Client: Which surface of the target does this binder cover?

Consultant: Its third and fourth helices, and the loop between them, lie across a patch of strands, loops and a bit of helix, where aromatic side chains mix with charged ones. The target is TsaE, a tRNA threonylcarbamoyladenosine biosynthesis protein from the Parcubacteria group. Every structure and effect here comes from comparing computed predictions, not from measurement.

Client: The target sequence is: MEYLTNSAEGTKTAAKKIIIKLLKRPHQGALVLVLVGELGAGKTTFVQGLAKTLGVKEKILSPTFVIQKRFMIYDLRFKNKFKNLYHLDCYRIENAKNLAGLGLEEILKDKKNLVVIEWAERVANILPADTVWLNFQHKGGDKRKITI

The starting minibinder, our first template, is: MTRAERFALEDPAVREVLDDIRALARQLREGKITRNQSLRQAHIAIAEGEERNGVRFSRDQLLALQAAIKELAEQ

The two are predicted to dock like this:
């Protein structure tokens, strides 16, 4: 499945369409999305659109230095299925102690969590088999491509 | 890919992982694995390459390897 966008608002609209489709999929634990792609390919804009759709009240900023941020989900359409949005940037995870300190395994087991992960290499081995992999590409100018 | 990313691919540990990713691309084209399996296995291959070689790949090295993963995502 492909989504071609030509603006930040287009990318946010794609995030809305994608999460509505993903809600129909059965999942055993958390719904996990991995965002793959270069800087500026639309990943942060996608998370902003996702958070807006979910009724998250906080501003979404890149979690690069913080590693993990948790947001409450308030939108009436989604709050019965999901309670939390977790946004992770796993680039700075260095060892098993860092990973244990995040409580990621517990987060991944909870069906009420929606988890968005950037830089997933060092945690990929613990992600569920039904993880959704999104690839983000520049296509020149303001154009972006999201592949699922 | 940037010049820094192209230079990153000269590192032998990075090349070893790149070869693993290319092998996954062949399996994907042959229908032996799904797109999601190939993307997951490629990410694992990067982490295993770090562990196997006792290194932590730099940001530029990770970006170069992710550029190779991008080709899997488009296949």
């Amino acid at each position: 499945m492909e989504y071609l966008t030509n603006s930040a608002e287009g990318t946010k609209t794609a995030a809305k369409k994608i999460i509505i489709k993903l809600l129909k999929r059965p999942h055993q634990g958390a719904l996990v999305l991995v965002l793959v792609g270069e800087l500026g390919a639309g990943k942060t804009t996608f998370v902003q659109g996702l958070a807006k759709t979910l009724g998250v009240k906080e501003k979404i900023l890149s979690p690069t230095f913080v590693i993990q941020k948790r947001f409450m989900i308030y939108d009436l359409r989604f709050k019965n299925k999901f309670k939390n949005l977790y946004h992770l940037d796993c680039y700075r995870i260095e060892n098993a102690k860092n990973l244990a300190g995040l409580g990621l395994e517990e987060i991944l087991k909870d069906k009420k969590n929606l988890v968005v992960i950037e830089w997933a290499e060092r945690v990929a081995n613990i992600l569920p088999a039904d993880t959704v992999w999104l690839n983000f590409q520049h296509k020149g100018g303001d154009k972006r491509k999201i592949t699922i | 890919m940037t010049r820094a990313e192209r230079f990153a691919l000269e590192d032998p540990a990075v090349r070893e992982v790149l070869d693993d990713i290319r092998a996954l691309a062949r399996q994907l084209r042959e229908g032996k694995i799904t797109r999601n399996q190939s993307l997951r296995q490629a990410h694992i291959a990067i982490a295993e390459g770090e562990e196997r070689n006792g290194v932590r790949f730099s940001r530029d090295q990770l970006l170069a390897l992710q550029a190779a993963i991008k080709e899997l995502a488009e296949q």

The binder's loop residue Arg56 forms a salt bridge with target Glu94 and lies against target Arg122. What does arginine 56 to methionine do?

Consultant: Computed binding goes down. Methionine touches the target's Glu94, Asn95 and Arg122, but has no charge to pair with the glutamate, which may explain the loss.

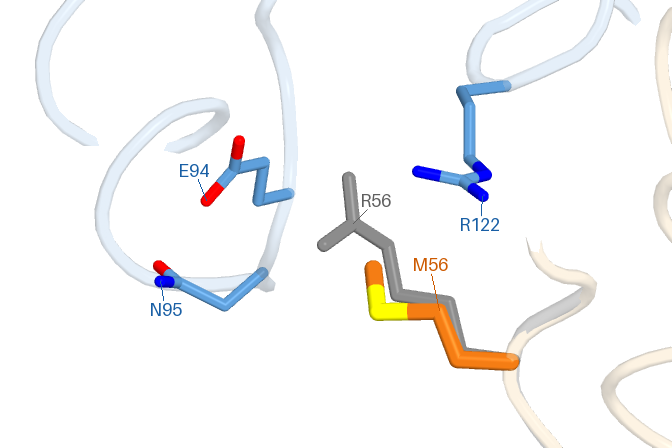
Arginine 56 to methionine, with the old side chain gray, the new one orange, and target Glu94, Asn95 and Arg122 blue. Here and below, any dashes link polar atoms that lie close in one sampled model; the text goes by what most predictions agree on, which may be fewer bonds.

Client: What about glutamine 66 to methionine with glutamate 74 to lysine? These fourth-helix residues hydrogen-bond to target Glu121 and Gln137, respectively.

Consultant: The modelled interface deteriorates sharply. Methionine still touches target Trp119, and lysine target Gln137, but both hydrogen bonds vanish. That is a likely cause, though neither swap can be blamed separately.

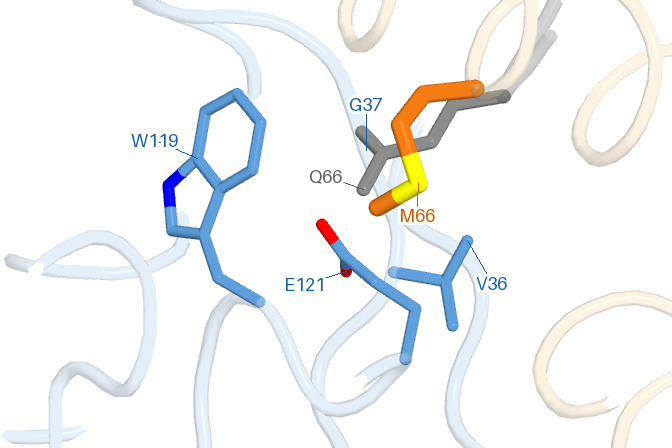
Glutamine 66 to methionine, beside target Trp119 and Glu121.

Client: On the same helix, Lys70 rests against target Gln137. How does lysine 70 to phenylalanine fare?

Consultant: Computed binding goes up a great deal, and this mutant becomes the template. The ring only grazes target Asn135, so its own contacts don't explain the gain. Elsewhere, binder Ala47 meets target Arg122 and binder Leu63 meets target Glu38, so the helices may sit better.

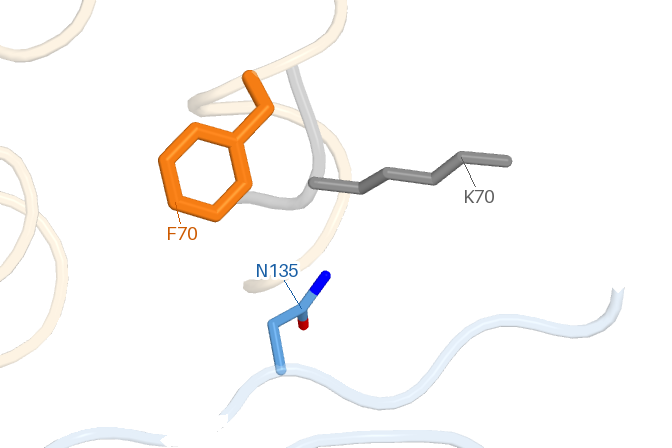
Lysine 70 to phenylalanine, near target Asn135.

Client: Third-helix Ile44 touches target Ala124 and Asn125, while fourth-helix Leu63 touches target Gly37, Glu38 and Trp119. What of isoleucine 44 to valine with leucine 63 to histidine?

Consultant: With that pair, the modelled interface deteriorates. Valine keeps both partners, whereas histidine keeps only Trp119. Poorer packing at position 63 is plausible, but this mutant doesn't isolate it.

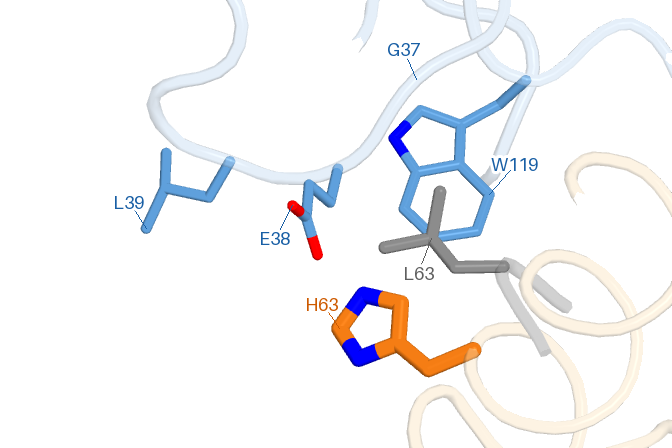
Leucine 63 to histidine, with target Gly37, Glu38 and Trp119.

Client: And arginine 40 to tryptophan? From the third helix, the arginine hydrogen-bonds to the target backbone at Ala124, Asn125 and Leu127, and leans on target Trp133.

Consultant: Computed binding goes down steeply. The binder can't be placed reliably, so there are no new contacts to trust. A bulky, rigid ring probably fits badly where a flexible side chain reaches the backbone.

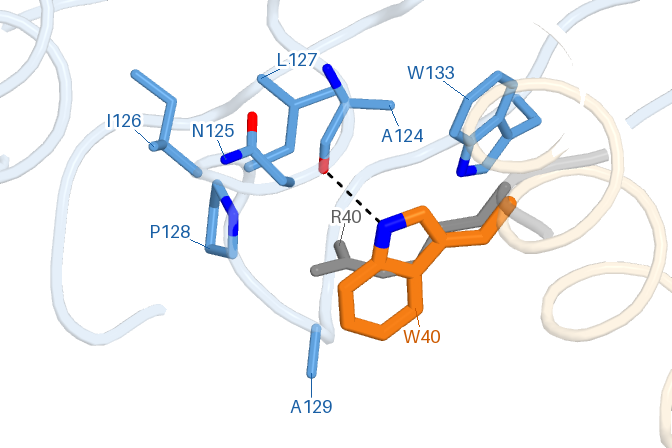
Arginine 40 to tryptophan, with target Ala124, Asn125, Leu127 and Trp133.

Client: In this template, Arg56 hydrogen-bonds to the backbone of target Tyr91 and still adjoins target Arg122. What happens with arginine 56 to tryptophan?

Consultant: The modelled interface deteriorates badly. The ring contacts target Ile93, Glu94, Asn95 and Arg122, with a hydrogen bond to the Glu94 backbone. But the binder shifts, and its Arg40 loses backbone bonds to target Ala124 and Asn125. Making room for the ring may cost more than it brings.

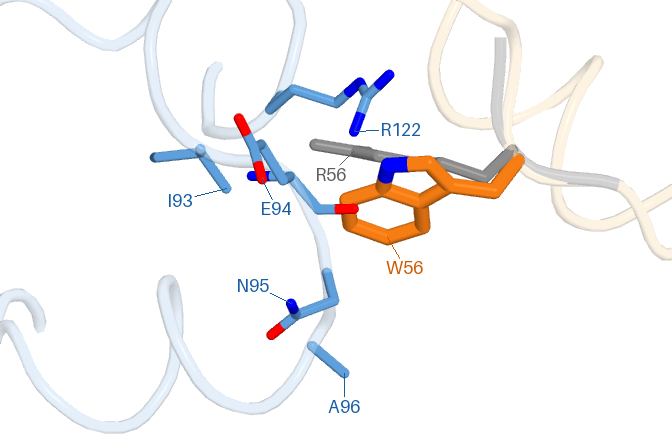
Arginine 56 to tryptophan, beside target Ile93, Glu94, Asn95 and Arg122.

Client: And arginine 56 to tyrosine, starting from those same arginine contacts?

Consultant: Computed binding again goes far down. Tyrosine lies against target Glu94 and Arg122 without the bond to Tyr91. Taken with methionine and tryptophan, this suggests that arginine's polar contacts outweigh any repulsion from Arg122.

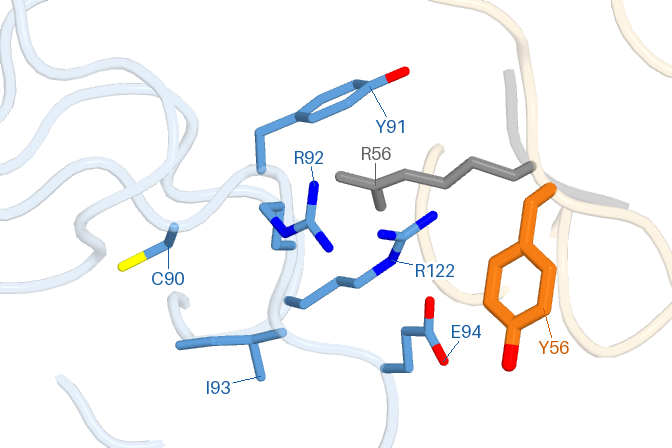
Arginine 56 to tyrosine, with target Tyr91, Glu94 and Arg122.

Client: On the third helix, Arg35 touches target Thr147 and Leu39 touches target Trp133. How about arginine 35 to tyrosine with leucine 39 to tyrosine?

Consultant: Computed binding holds about level, so the template stays. Tyr35 hydrogen-bonds to the backbone of target Thr147, and Tyr39 to target Asn135. Such bonds may merely replace ones made with water.

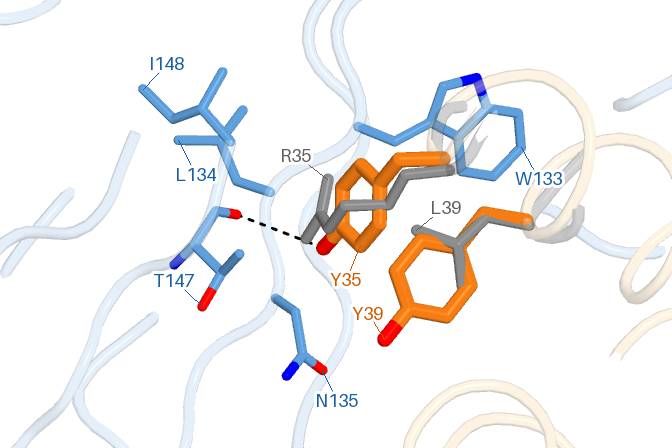
Arginine 35 to tyrosine and leucine 39 to tyrosine, by target Trp133, Asn135 and Thr147.

Client: Binder Leu62 contacts target Tyr91, Trp119 and Glu121, and its neighbor Leu63 covers target Gly37, Glu38 and Trp119. What about leucine 62 to glycine with leucine 63 to asparagine?

Consultant: The modelled interface fares about the same, and neither swap is kept. Glycine just brushes target Glu121, while asparagine retains Glu38 and Trp119. A new salt bridge from binder Arg59 to target Asp89 might offset the lost packing.

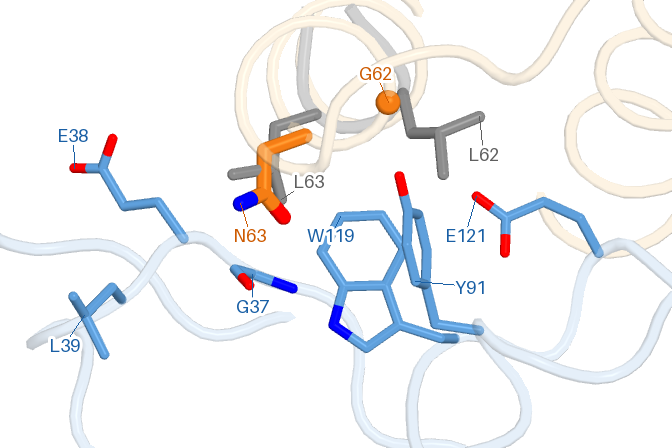
Leucine 62 to glycine and leucine 63 to asparagine, with target Glu38, Tyr91, Trp119 and Glu121.

Client: What does isoleucine 44 to alanine do, where the isoleucine sits against target Ala124 and Asn125?

Consultant: The modelled interface improves, making this the template. Alanine only skims target Glu121, Ala124 and Asn125. Added packing can't readily explain it; perhaps a very small side chain lets the helix settle more comfortably.

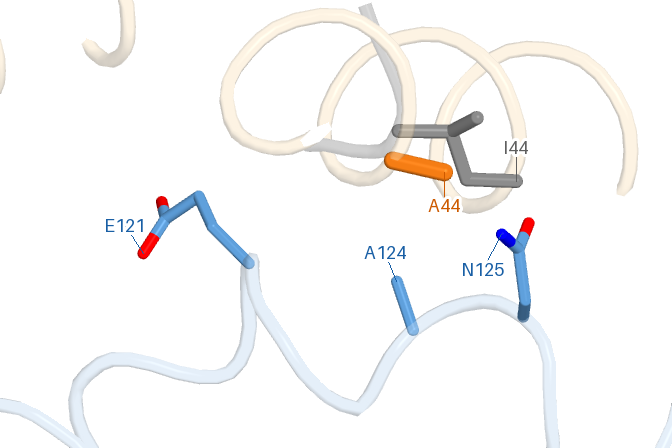
Isoleucine 44 to alanine, facing target Glu121, Ala124 and Asn125.

Client: The third helix's Asn36 hydrogen-bonds to the target backbone at Ala129 and Thr131. What follows from asparagine 36 to threonine?

Consultant: Computed binding goes down heavily. Threonine makes only faint contact with target Thr131 and Trp133. It probably lacks the reach and geometry that let an amide bridge those backbone groups.

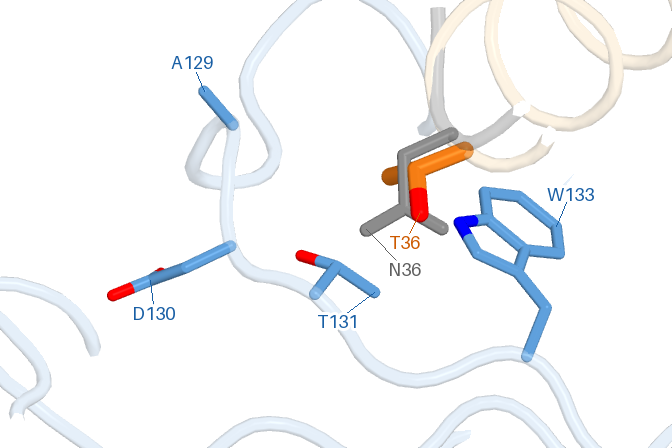
Asparagine 36 to threonine, near target Ala129, Thr131 and Trp133.

Client: What about leucine 63 to asparagine alone? The leucine now touches target Glu38 and Trp119.

Consultant: Here the modelled interface deteriorates greatly. Asparagine keeps Glu38 but loses Trp119. In the earlier paired mutant, on another template, it keeps that ring contact and is tolerated, so reaching Trp119 may be part of what this position needs.

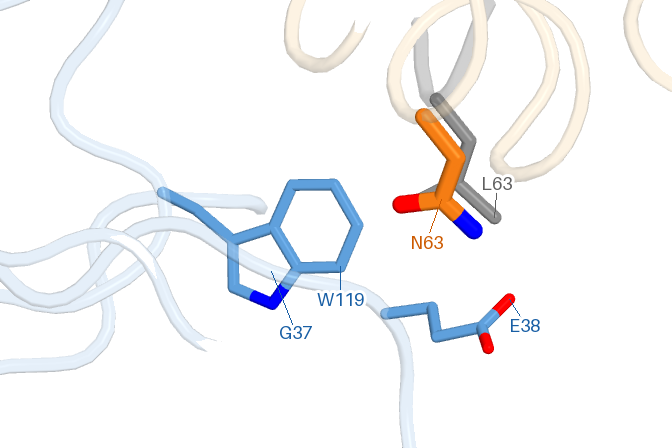
Leucine 63 to asparagine, beside target Gly37, Glu38 and Trp119.

Client: His43, on the third helix, lies against target Val36 and Trp133 and hydrogen-bonds to target Glu121. How does histidine 43 to asparagine do?

Consultant: Computed binding goes down. Of those partners, only Trp133 remains. The smaller side chain seems unable to span the site.

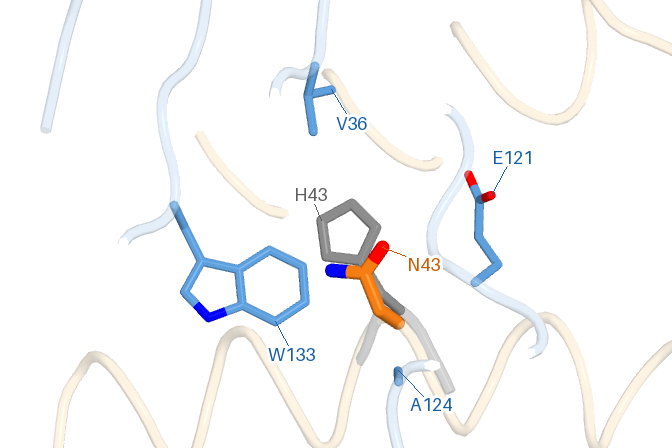
Histidine 43 to asparagine, among target Val36, Glu121 and Trp133.

Client: Take that same histidine, and binder Leu62, now against target Tyr91 and Trp119. What about histidine 43 to phenylalanine with leucine 62 to lysine?

Consultant: Computed binding goes up, and both swaps enter the template. Phenylalanine contacts target Val36, Glu121 and Trp133 without the hydrogen bond, and lysine keeps Trp119. Binder Glu51 also gains a salt bridge to target Arg122. A nonpolar ring plausibly suits the valine and tryptophan, but the credit belongs to the pair.

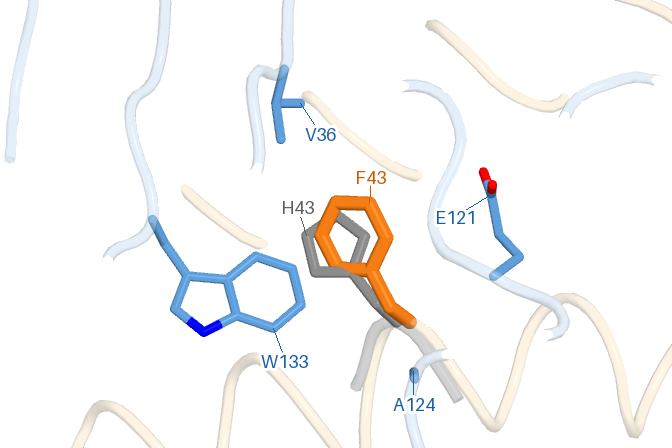
Histidine 43 to phenylalanine, among target Val36, Glu121 and Trp133.

Client: Third-helix Glu50 pairs with target Arg122, and binder Lys62 rests on target Trp119. What of glutamate 50 to lysine with lysine 62 to tyrosine?

Consultant: The modelled interface deteriorates severely. Tyrosine touches target Trp119 and Glu121, while Lys50 puts a positive charge beside Arg122. Turning attraction into repulsion is the likely problem, although the tyrosine may contribute.

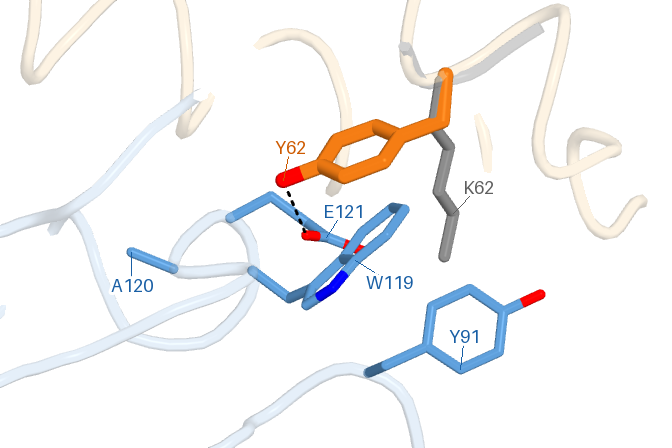
Lysine 62 to tyrosine, with target Tyr91, Trp119 and Glu121.

Client: Binder Arg40 now just lies against target Ala124, and binder Phe70 against target Val36, Trp133 and Asn135. What about arginine 40 to methionine with phenylalanine 70 to tyrosine?

Consultant: Computed binding is essentially unchanged, and the template stands. Methionine meets target Leu127 and Trp133, and tyrosine keeps Val36 and Asn135. In this setting, position 40 appears to accept a flexible side chain without a charge.

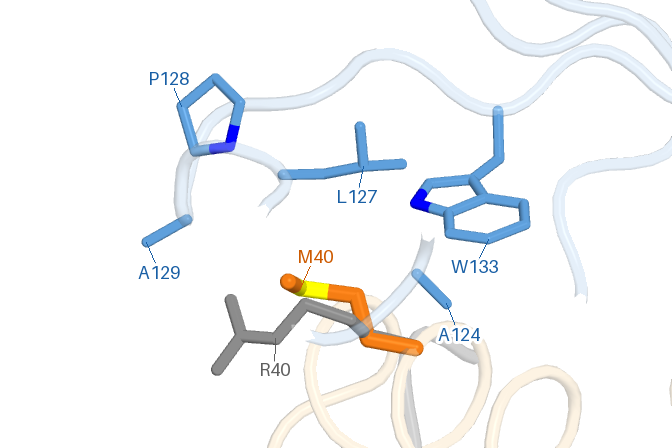
Arginine 40 to methionine, near target Ala124, Leu127 and Trp133.

Client: Which design comes out best overall?

Consultant: The one combining lysine 70 to phenylalanine, isoleucine 44 to alanine, histidine 43 to phenylalanine and leucine 62 to lysine. Its computed binding is far above the start's, and its interface is predicted with confidence.

Its sequence is: MTRAERFALEDPAVREVLDDIRALARQLREGKITRNQSLRQAFAAIAEGEERNGVRFSRDQKLALQAAIFELAEQ

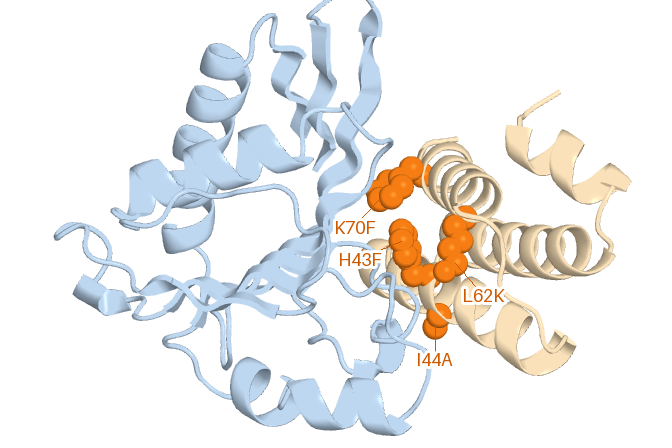
The whole final complex, with the target pale blue, the binder pale orange and side chains that differ from the start as orange spheres.

Client: So what does this target want from a binder?

Consultant: The predictions favor aromatic rings at binder positions 43 and 70, over the target's Val36 and Trp133, with a small alanine at 44 and leucine at 63 against target Trp119. Binder position 62 seems more permissive, though it never changes alone.

Around that packing, they favor well-placed polar groups: binder Asn36 for the target backbone at Ala129 and Thr131, and binder Arg56 for target Tyr91's backbone and Glu94. Less certainly, since the evidence comes from paired swaps, they favor binder Gln66 facing target Glu121, and binder Glu50 and Glu51 facing target Arg122.

They disfavor tryptophan at binder position 40, methionine or aromatics at 56, threonine at 36, asparagine alone at 43 or 63, and probably a positive charge at 50.